A nanobody against an EthD family reductase

The binder covers a largely helical surface of an EthD family reductase, where polar side chains lie beside hydrophobic ones from the helices and nearby strands. No binding was measured, so every structure and effect here is a computed prediction.

The target sequence is MTKFVVMFHHPQDTFIFENAYTDFLALVERMPDIERRQVVHLTGSPSGQAPFFRVMELYFKDHATMEKALLTPEGQEAGNELRRFGENGITMWYGDVYEDAGGSN

The starting nanobody, our initial lead, is EVQLVESGGGLVQTGGSLRLSCTASGSISRFYALGWYRQVPGTQYELVAGITFKDDTEYEDSVKGRFTISRDNAKNTLYLQMNSLKPEDTGMYYCAGETWLRPSGSWGQGTQVTVSS

In silico complex, binder last:
């Protein structure tokens, strides 16, 4: 399992941000081969304000599936929409996911 | 990693023409957006012309009607045709491309364009 993560920095104007985010989300929903999608609304940090405003996580079967999905017309359209957030508006990364059962249940 | 290399810059008189080329070390179809940027001396980079994966184009107002961006996916090359050049077009011109894996862009080293009076 591989995931691609888009971390949104704190916007200067929340109304403008939410309009761009809504358009981006609509395009992501058209992308193929996403196993699971998570959205995290950050509420805080032990050191004070949360370091990001919002995080979107896209899960794929493997790295090859992720790259193929990103290169589809739908993926390319979503990628182009990210430009509305500006150079310093997002931070992105990807990695392999290893998941174990929870603790004491 | 896809490298971009610019060429075709030089010295030209006012009213002249130049064609810039940007050759990629790999497929340019991987970029959802490609563009030409120029650096105004002592300032930040500005977009001169852009082209998307769907061939939608955009231009800075000062170059509309004079400059044309295009690409050849078979040759992995992006072009900028610059006509009716003016001294204010003088600068370092950079090719850049954006992908999901490099959203801040893959950038070339630049090519100098100098327009004499």
């Amino acid at each position: 399992m591989t995931k691609f993560v888009v971390m949104f920095h704190h916007p200067q104007d929340t109304f403008i941000f939410e309009n761009a985010y809504t358009d981006f989300l609509a395009l992501v929903e058209r992308m193929p081969d996403i196993e699971r999608r998570q959205v995290v609304h950050l509420t805080g940090s032990p050191s004070g304000q949360a370091p990001f405003f919002r995080v979107m996580e896209l899960y794929f079967k493997d790295h090859a599936t992720m790259e193929k999905a990103l290169l589809t017309p739908e993926g390319q359209e979503a990628g182009n929409e990210l430009r509305r957030f500006g150079e310093n508006g997002i931070t992105m990364w990807y990695g392999d996911v290893y998941e174990d059962a929870g603790g004491s249940n | 990693e896809v490298q971009l290399v610019e060429s075709g810059g030089g010295l030209v008189q006012t009213g002249g023409s130049l064609r810039l080329s940007c050759t990629a070390s790999g497929s340019i179809s991987r970029f959802y957006a490609l563009g030409w940027y120029r650096q105004v001396p002592g300032t930040q980079y500005e977009l001169v012309a852009g082209i998307t994966f769907k061939d939608d184009t955009e231009y800075e107002d000062s170059v509309k009607g004079r400059f044309t961006i295009s690409r050849d996916n078979a040759k992995n090359t992006l072009y900028l045709q610059m006509n009716s050049l003016k001294p204010e077009d003088t600068g370092m011109y950079y090719c850049a491309g954006e992908t999901w894996l490099r959203p801040s862009g893959s950038w070339g080293q630049g090519t100098q364009v100098t327009v004499s009076s």

Numbering runs sequentially along each chain, without an antibody scheme. All changes are in the binder.

We begin with leucine in place of Arg30 and phenylalanine in place of Trp100. This variant seems, by prediction, to bind far less strongly than the current lead. In the lead, Arg30 rests on the target's Leu71. Trp100 nestles among the target's Phe4, Phe24, Leu70, Ala78, Gly79, Leu82 and Met92, and hydrogen bonds to the backbone of Gly75. The variant has no reliable placement. Phenylalanine is smaller and lacks the ring NH, a plausible cause, although the two changes are not separated.

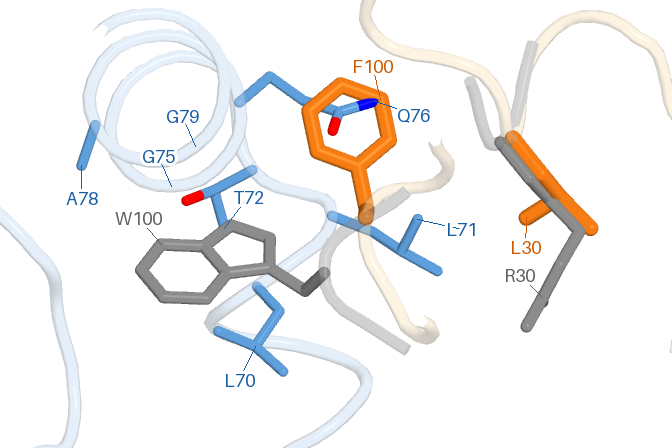
Leu30 and Phe100 are overlaid on the earlier pose near target Leu70, Leu71 and Gly75, with old side chains gray, new ones orange and target residues blue. The close-ups each come from a single predicted structure, whose polar contacts are dashed; the discussion ignores those that don't recur across predictions.

With the current lead as the baseline, arginine in place of Ser104 keeps predicted affinity about level. Neither side chain holds a steady target contact. Elsewhere, Leu101 gains the target's Leu70 while Pro103 loses its Met92. We keep serine.

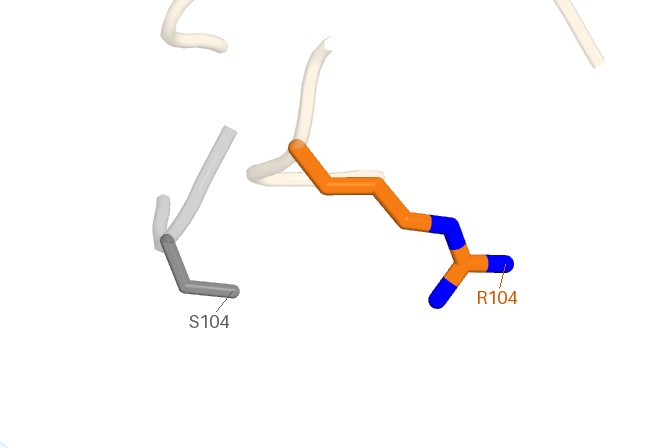
Arg104 is shown with the old binder overlaid on the new pose and no target residue close enough to draw.

The binder bearing phenylalanine in place of Ala33 is predicted to outperform the current lead by a wide margin. Both residues lie against the target's Arg83, but an aromatic ring offers more surface and can attract arginine's positive charge, which may explain the gain. This variant becomes the lead.

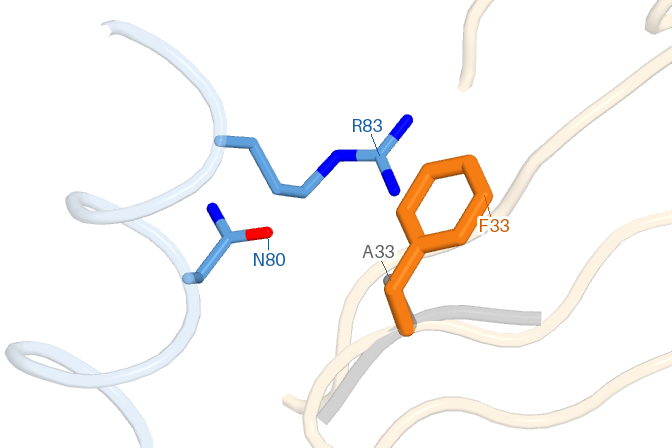
Phenylalanine replaces Ala33 beside target Asn80 and Arg83.

If we put glycine in place of Tyr32 and tryptophan in place of Phe33, predicted binding is much poorer. Tyr32 spans the target's Gln76, Gly79, Asn80 and Arg83, with a backbone hydrogen bond to Gln76, while Phe33 meets Arg83. The variant finds no dependable pose. Glycine removes a broad contact surface and tryptophan may crowd the site, so either could be responsible.

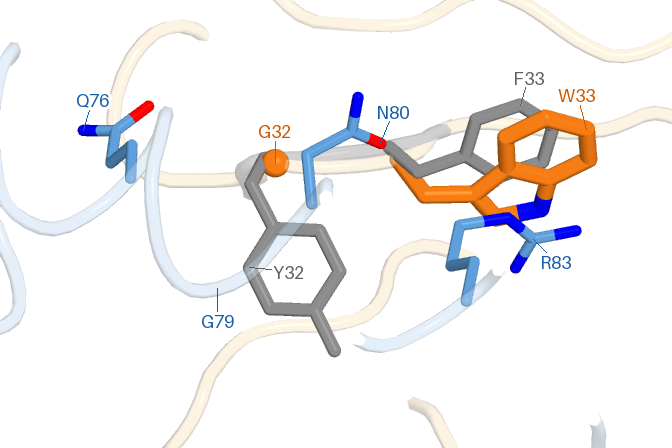
Gly32 and Trp33 are shown with target Gln76, Gly79, Asn80 and Arg83.

Now take asparagine in place of Phe33, aspartate in place of Thr52 and proline in place of Ser104. What they do, basically, is reduce modelled binding sharply. Asn33 and Asp52 hydrogen bond to the target's Asn80, which Thr52 only leaned on, and position 104 still makes no steady contact. Arg30 gains a salt bridge to the target's Glu67, but positions 32, 33 and 98 all lose its Arg83, and Pro103 loses its Met92. The new polar bonds apparently cannot repay these losses.

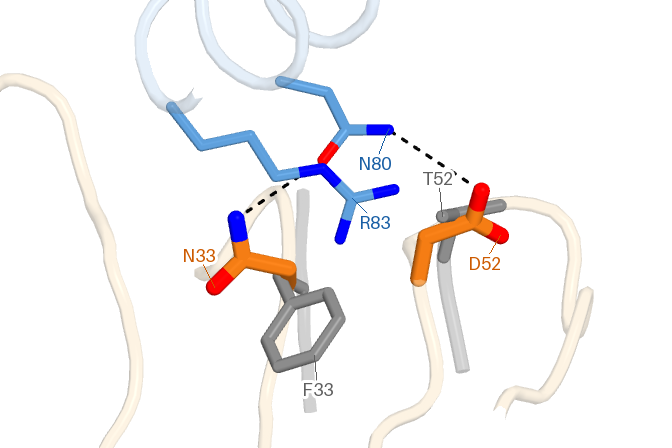
Asn33 and Asp52 are shown near target Asn80 and Arg83.

With arginine in place of Ser29 and glutamine in place of Thr52, the variant appears in the prediction to bind more strongly than the current lead. Position 29 keeps its backbone hydrogen bond to the target's Gln76, and Arg30 adds another. Gln52 preserves the packing on the target's Asn80 and adds a hydrogen bond, a natural pairing of two amides, while Phe53 leaves the target's Glu77. We carry both changes forward without knowing their separate shares.

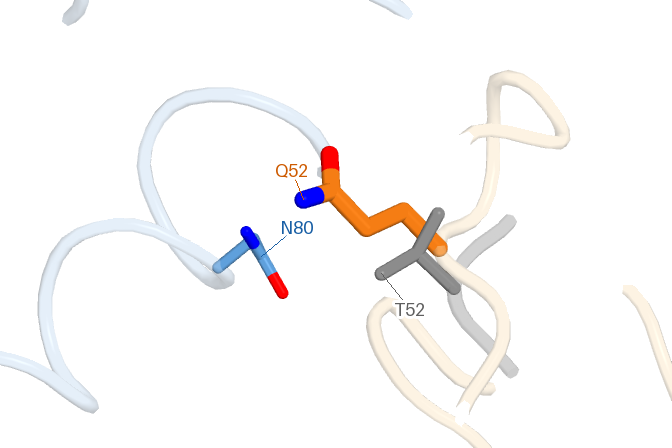
Glutamine replaces Thr52 next to target Asn80.

Measured against the current lead's prediction, tyrosine in place of Phe53 leaves affinity near baseline. Either ring lies on the target's Pro73 and Gln76, and the hydroxyl finds no new partner. Phenylalanine stays.

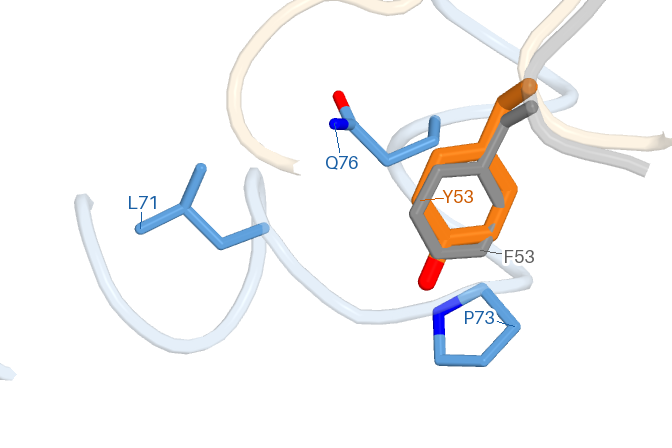
Tyrosine replaces Phe53 near target Leu71, Pro73 and Gln76.

The binder with aspartate in place of Gln52 is predicted to underperform the current lead badly. It still hydrogen bonds to the target's Asn80 but no longer packs there, and Phe53 shifts from the target's Pro73 toward Glu77 and Asn80. Aspartate is probably too short, and its charge may be unwelcome near the target's Glu77.

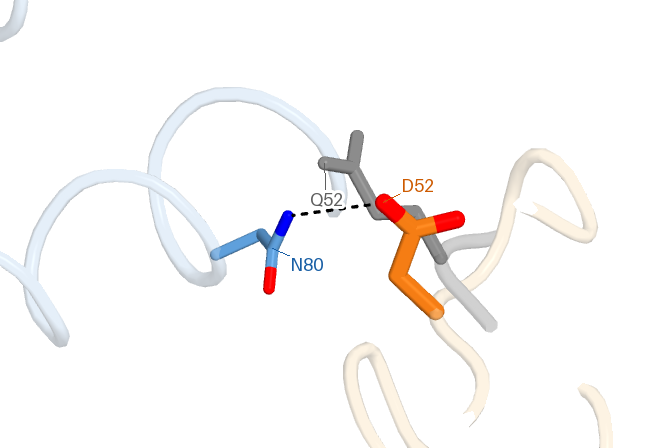
Aspartate replaces Gln52 beside target Asn80.

If leucine stands in place of Ile28, binding is expected to be comparable. Neither of these similar side chains engages the target steadily, and the lead is unchanged.

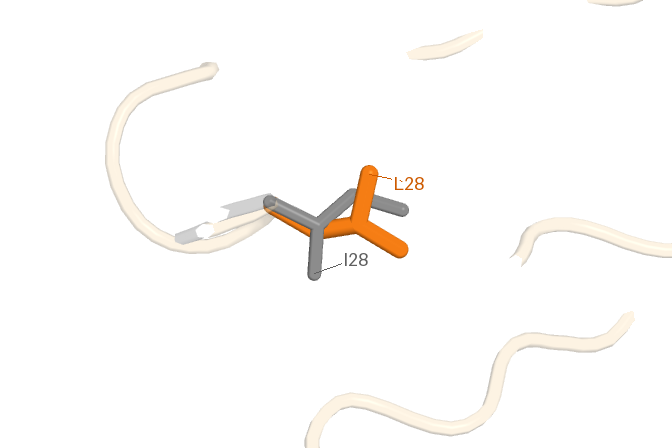
Leucine replaces Ile28, with no target residue close enough to draw.

The next variant has tyrosine in place of Phe53, lysine in place of Glu98 and serine in place of Thr99. Their joint effect is to boost predicted binding. Tyr53 keeps the target's Pro73 and Gln76, and position 99 has no steady contact before or after. Position 98 gives up a salt bridge with the target's Arg83 and only grazes its Glu87. These contacts do not explain the gain, and Tyr53 alone was neutral. All three changes enter the lead.

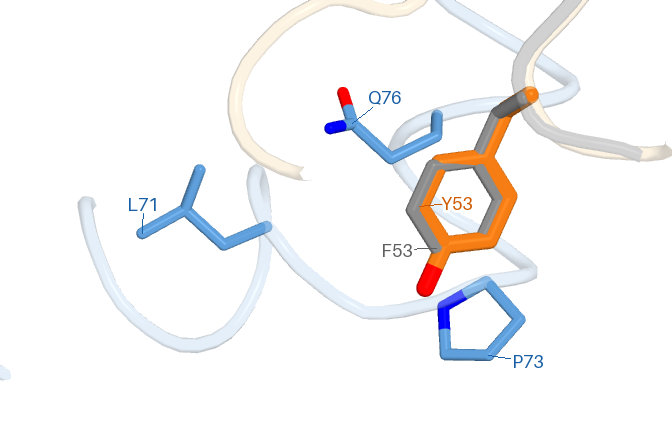
Tyr53 is shown in place of phenylalanine with target Leu71, Pro73 and Gln76.

It seems from the model that the variant with methionine in place of Gln52 binds less strongly than the current lead. Methionine packs on the target's Asn80 but loses the hydrogen bond. Aspartate showed the converse, which suggests that this position benefits from doing both.

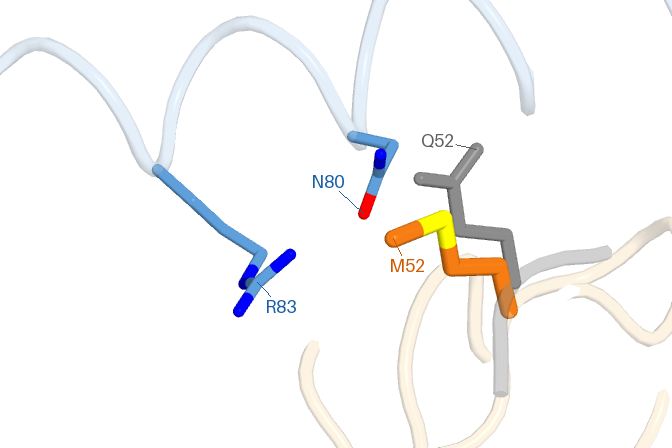
Methionine replaces Gln52 near target Asn80 and Arg83.

Relative to the current lead, tyrosine in place of Phe31, isoleucine in place of Tyr32 and leucine in place of Pro103 lower predicted affinity greatly. In the lead, Phe31 brushes the target's Gln76, Tyr32 covers the helix from Gln76 to Arg83, and Pro103 sits on its Met92. No convincing pose remains. Losing the broad Tyr32 ring is again a suspect, though never tested alone.

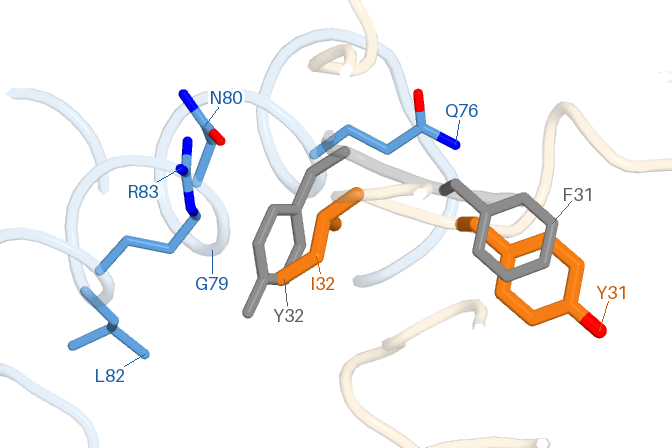
Tyr31 and Ile32 are shown with target Gln76, Gly79, Asn80 and Arg83.

The binder carrying aspartate in place of Gln52 and phenylalanine in place of Tyr53 falls short of the current lead in the prediction. Asp52 hardly reaches the target's Asn80, losing glutamine's bond and packing. Phe53 keeps the target's Pro73 and Gln76 and adds Glu77 and Asn80. The earlier single changes point to aspartate as the likelier cause.

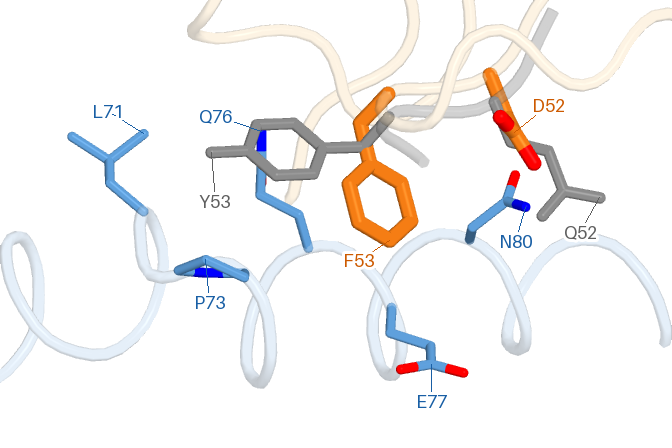
Asp52 and Phe53 are shown with target Pro73, Gln76, Glu77 and Asn80.

If we put tyrosine in place of Arg30 and leucine in place of Lys98, predicted binding is much the same. Tyr30 retains the packing on the target's Leu71 and the backbone bond to its Gln76, which needs no particular side chain. Leu98 trades a glancing contact with the target's Glu87 for packing on Arg83. Both positions look tolerant, and the lead stands.

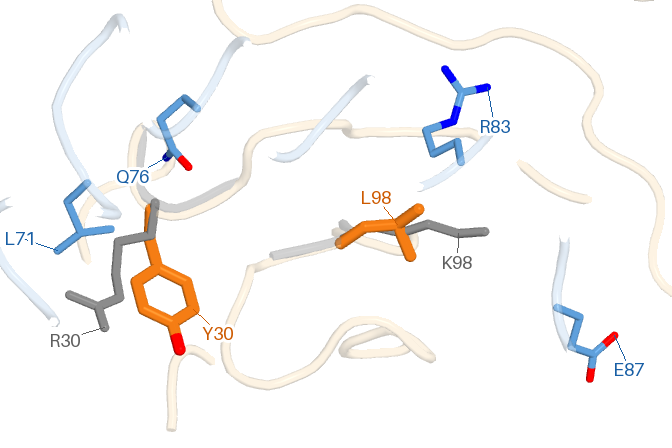
Tyr30 and Leu98 are shown with target Leu71, Gln76, Arg83 and Glu87.

What proline in place of Glu58 does is cut predicted binding drastically. Glu58 forms a salt bridge with the target's Arg83, whereas the variant has no trustworthy pose. Proline removes the charge and may also distort the backbone, so we cannot blame the lost bridge alone.

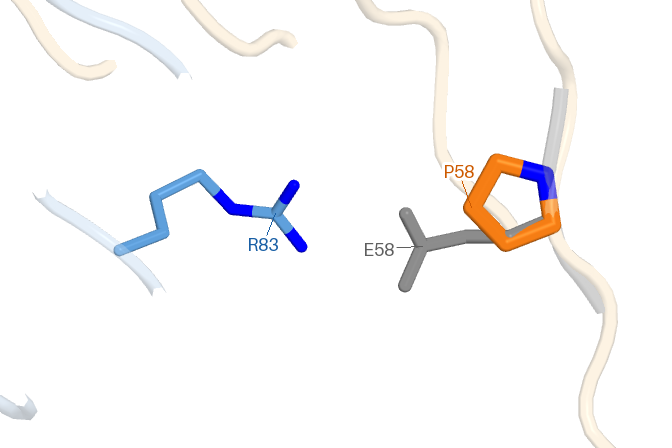
Proline replaces Glu58 near target Arg83, with the variant overlaid on the earlier pose.

With leucine in place of Tyr53, isoleucine in place of Leu101 and leucine in place of Pro103, the variant is predicted to bind far less strongly than the current lead. In the lead, Tyr53 covers the target's Pro73 and Gln76, Leu101 its Glu67 and Tyr94, and Pro103 its Met92. The variant cannot be placed with confidence. All three replacements are hydrophobic, so shape or loop conformation probably matters, but no single change is isolated.

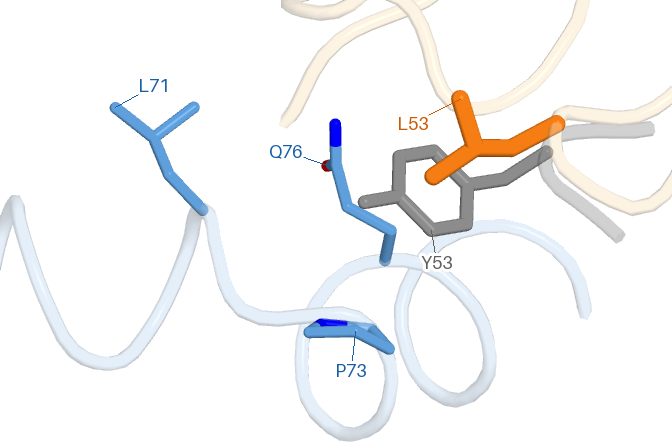
Leucine replaces Tyr53 near target Leu71, Pro73 and Gln76.

The best design overall carries Arg29, Phe33, Gln52, Tyr53, Lys98 and Ser99. It has a confidently modelled interface and is predicted to bind far better than the start.

Its sequence is EVQLVESGGGLVQTGGSLRLSCTASGSIRRFYFLGWYRQVPGTQYELVAGIQYKDDTEYEDSVKGRFTISRDNAKNTLYLQMNSLKPEDTGMYYCAGKSWLRPSGSWGQGTQVTVSS

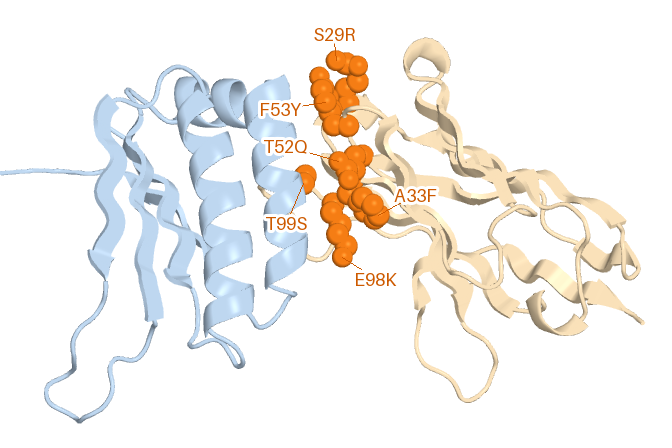
The final complex shows the target in pale blue, the binder in pale orange and side chains that differ from the start as orange spheres.

What does this target want? The predictions favor tryptophan at binder position 100, filling the hydrophobic pocket and bonding to the target's Gly75, with Leu101 and Pro103 alongside. They favor aromatic rings along the helix: Tyr32 across it, Phe33 on the target's Arg83, and tyrosine or phenylalanine at 53 on its Pro73 and Gln76. Gln52 suits the target's Asn80, the backbone at 29 and 30 bonds to its Gln76, and Lys54 and Glu58 pair with its Glu77 and Arg83. Binder positions 28, 30, 98 and 104 appear more forgiving.

The predictions argue against aspartate or methionine at 52 and proline at 58. They also discourage replacing Tyr32, Phe33, Trp100, Leu101 or Pro103, although those losses all come from combined changes.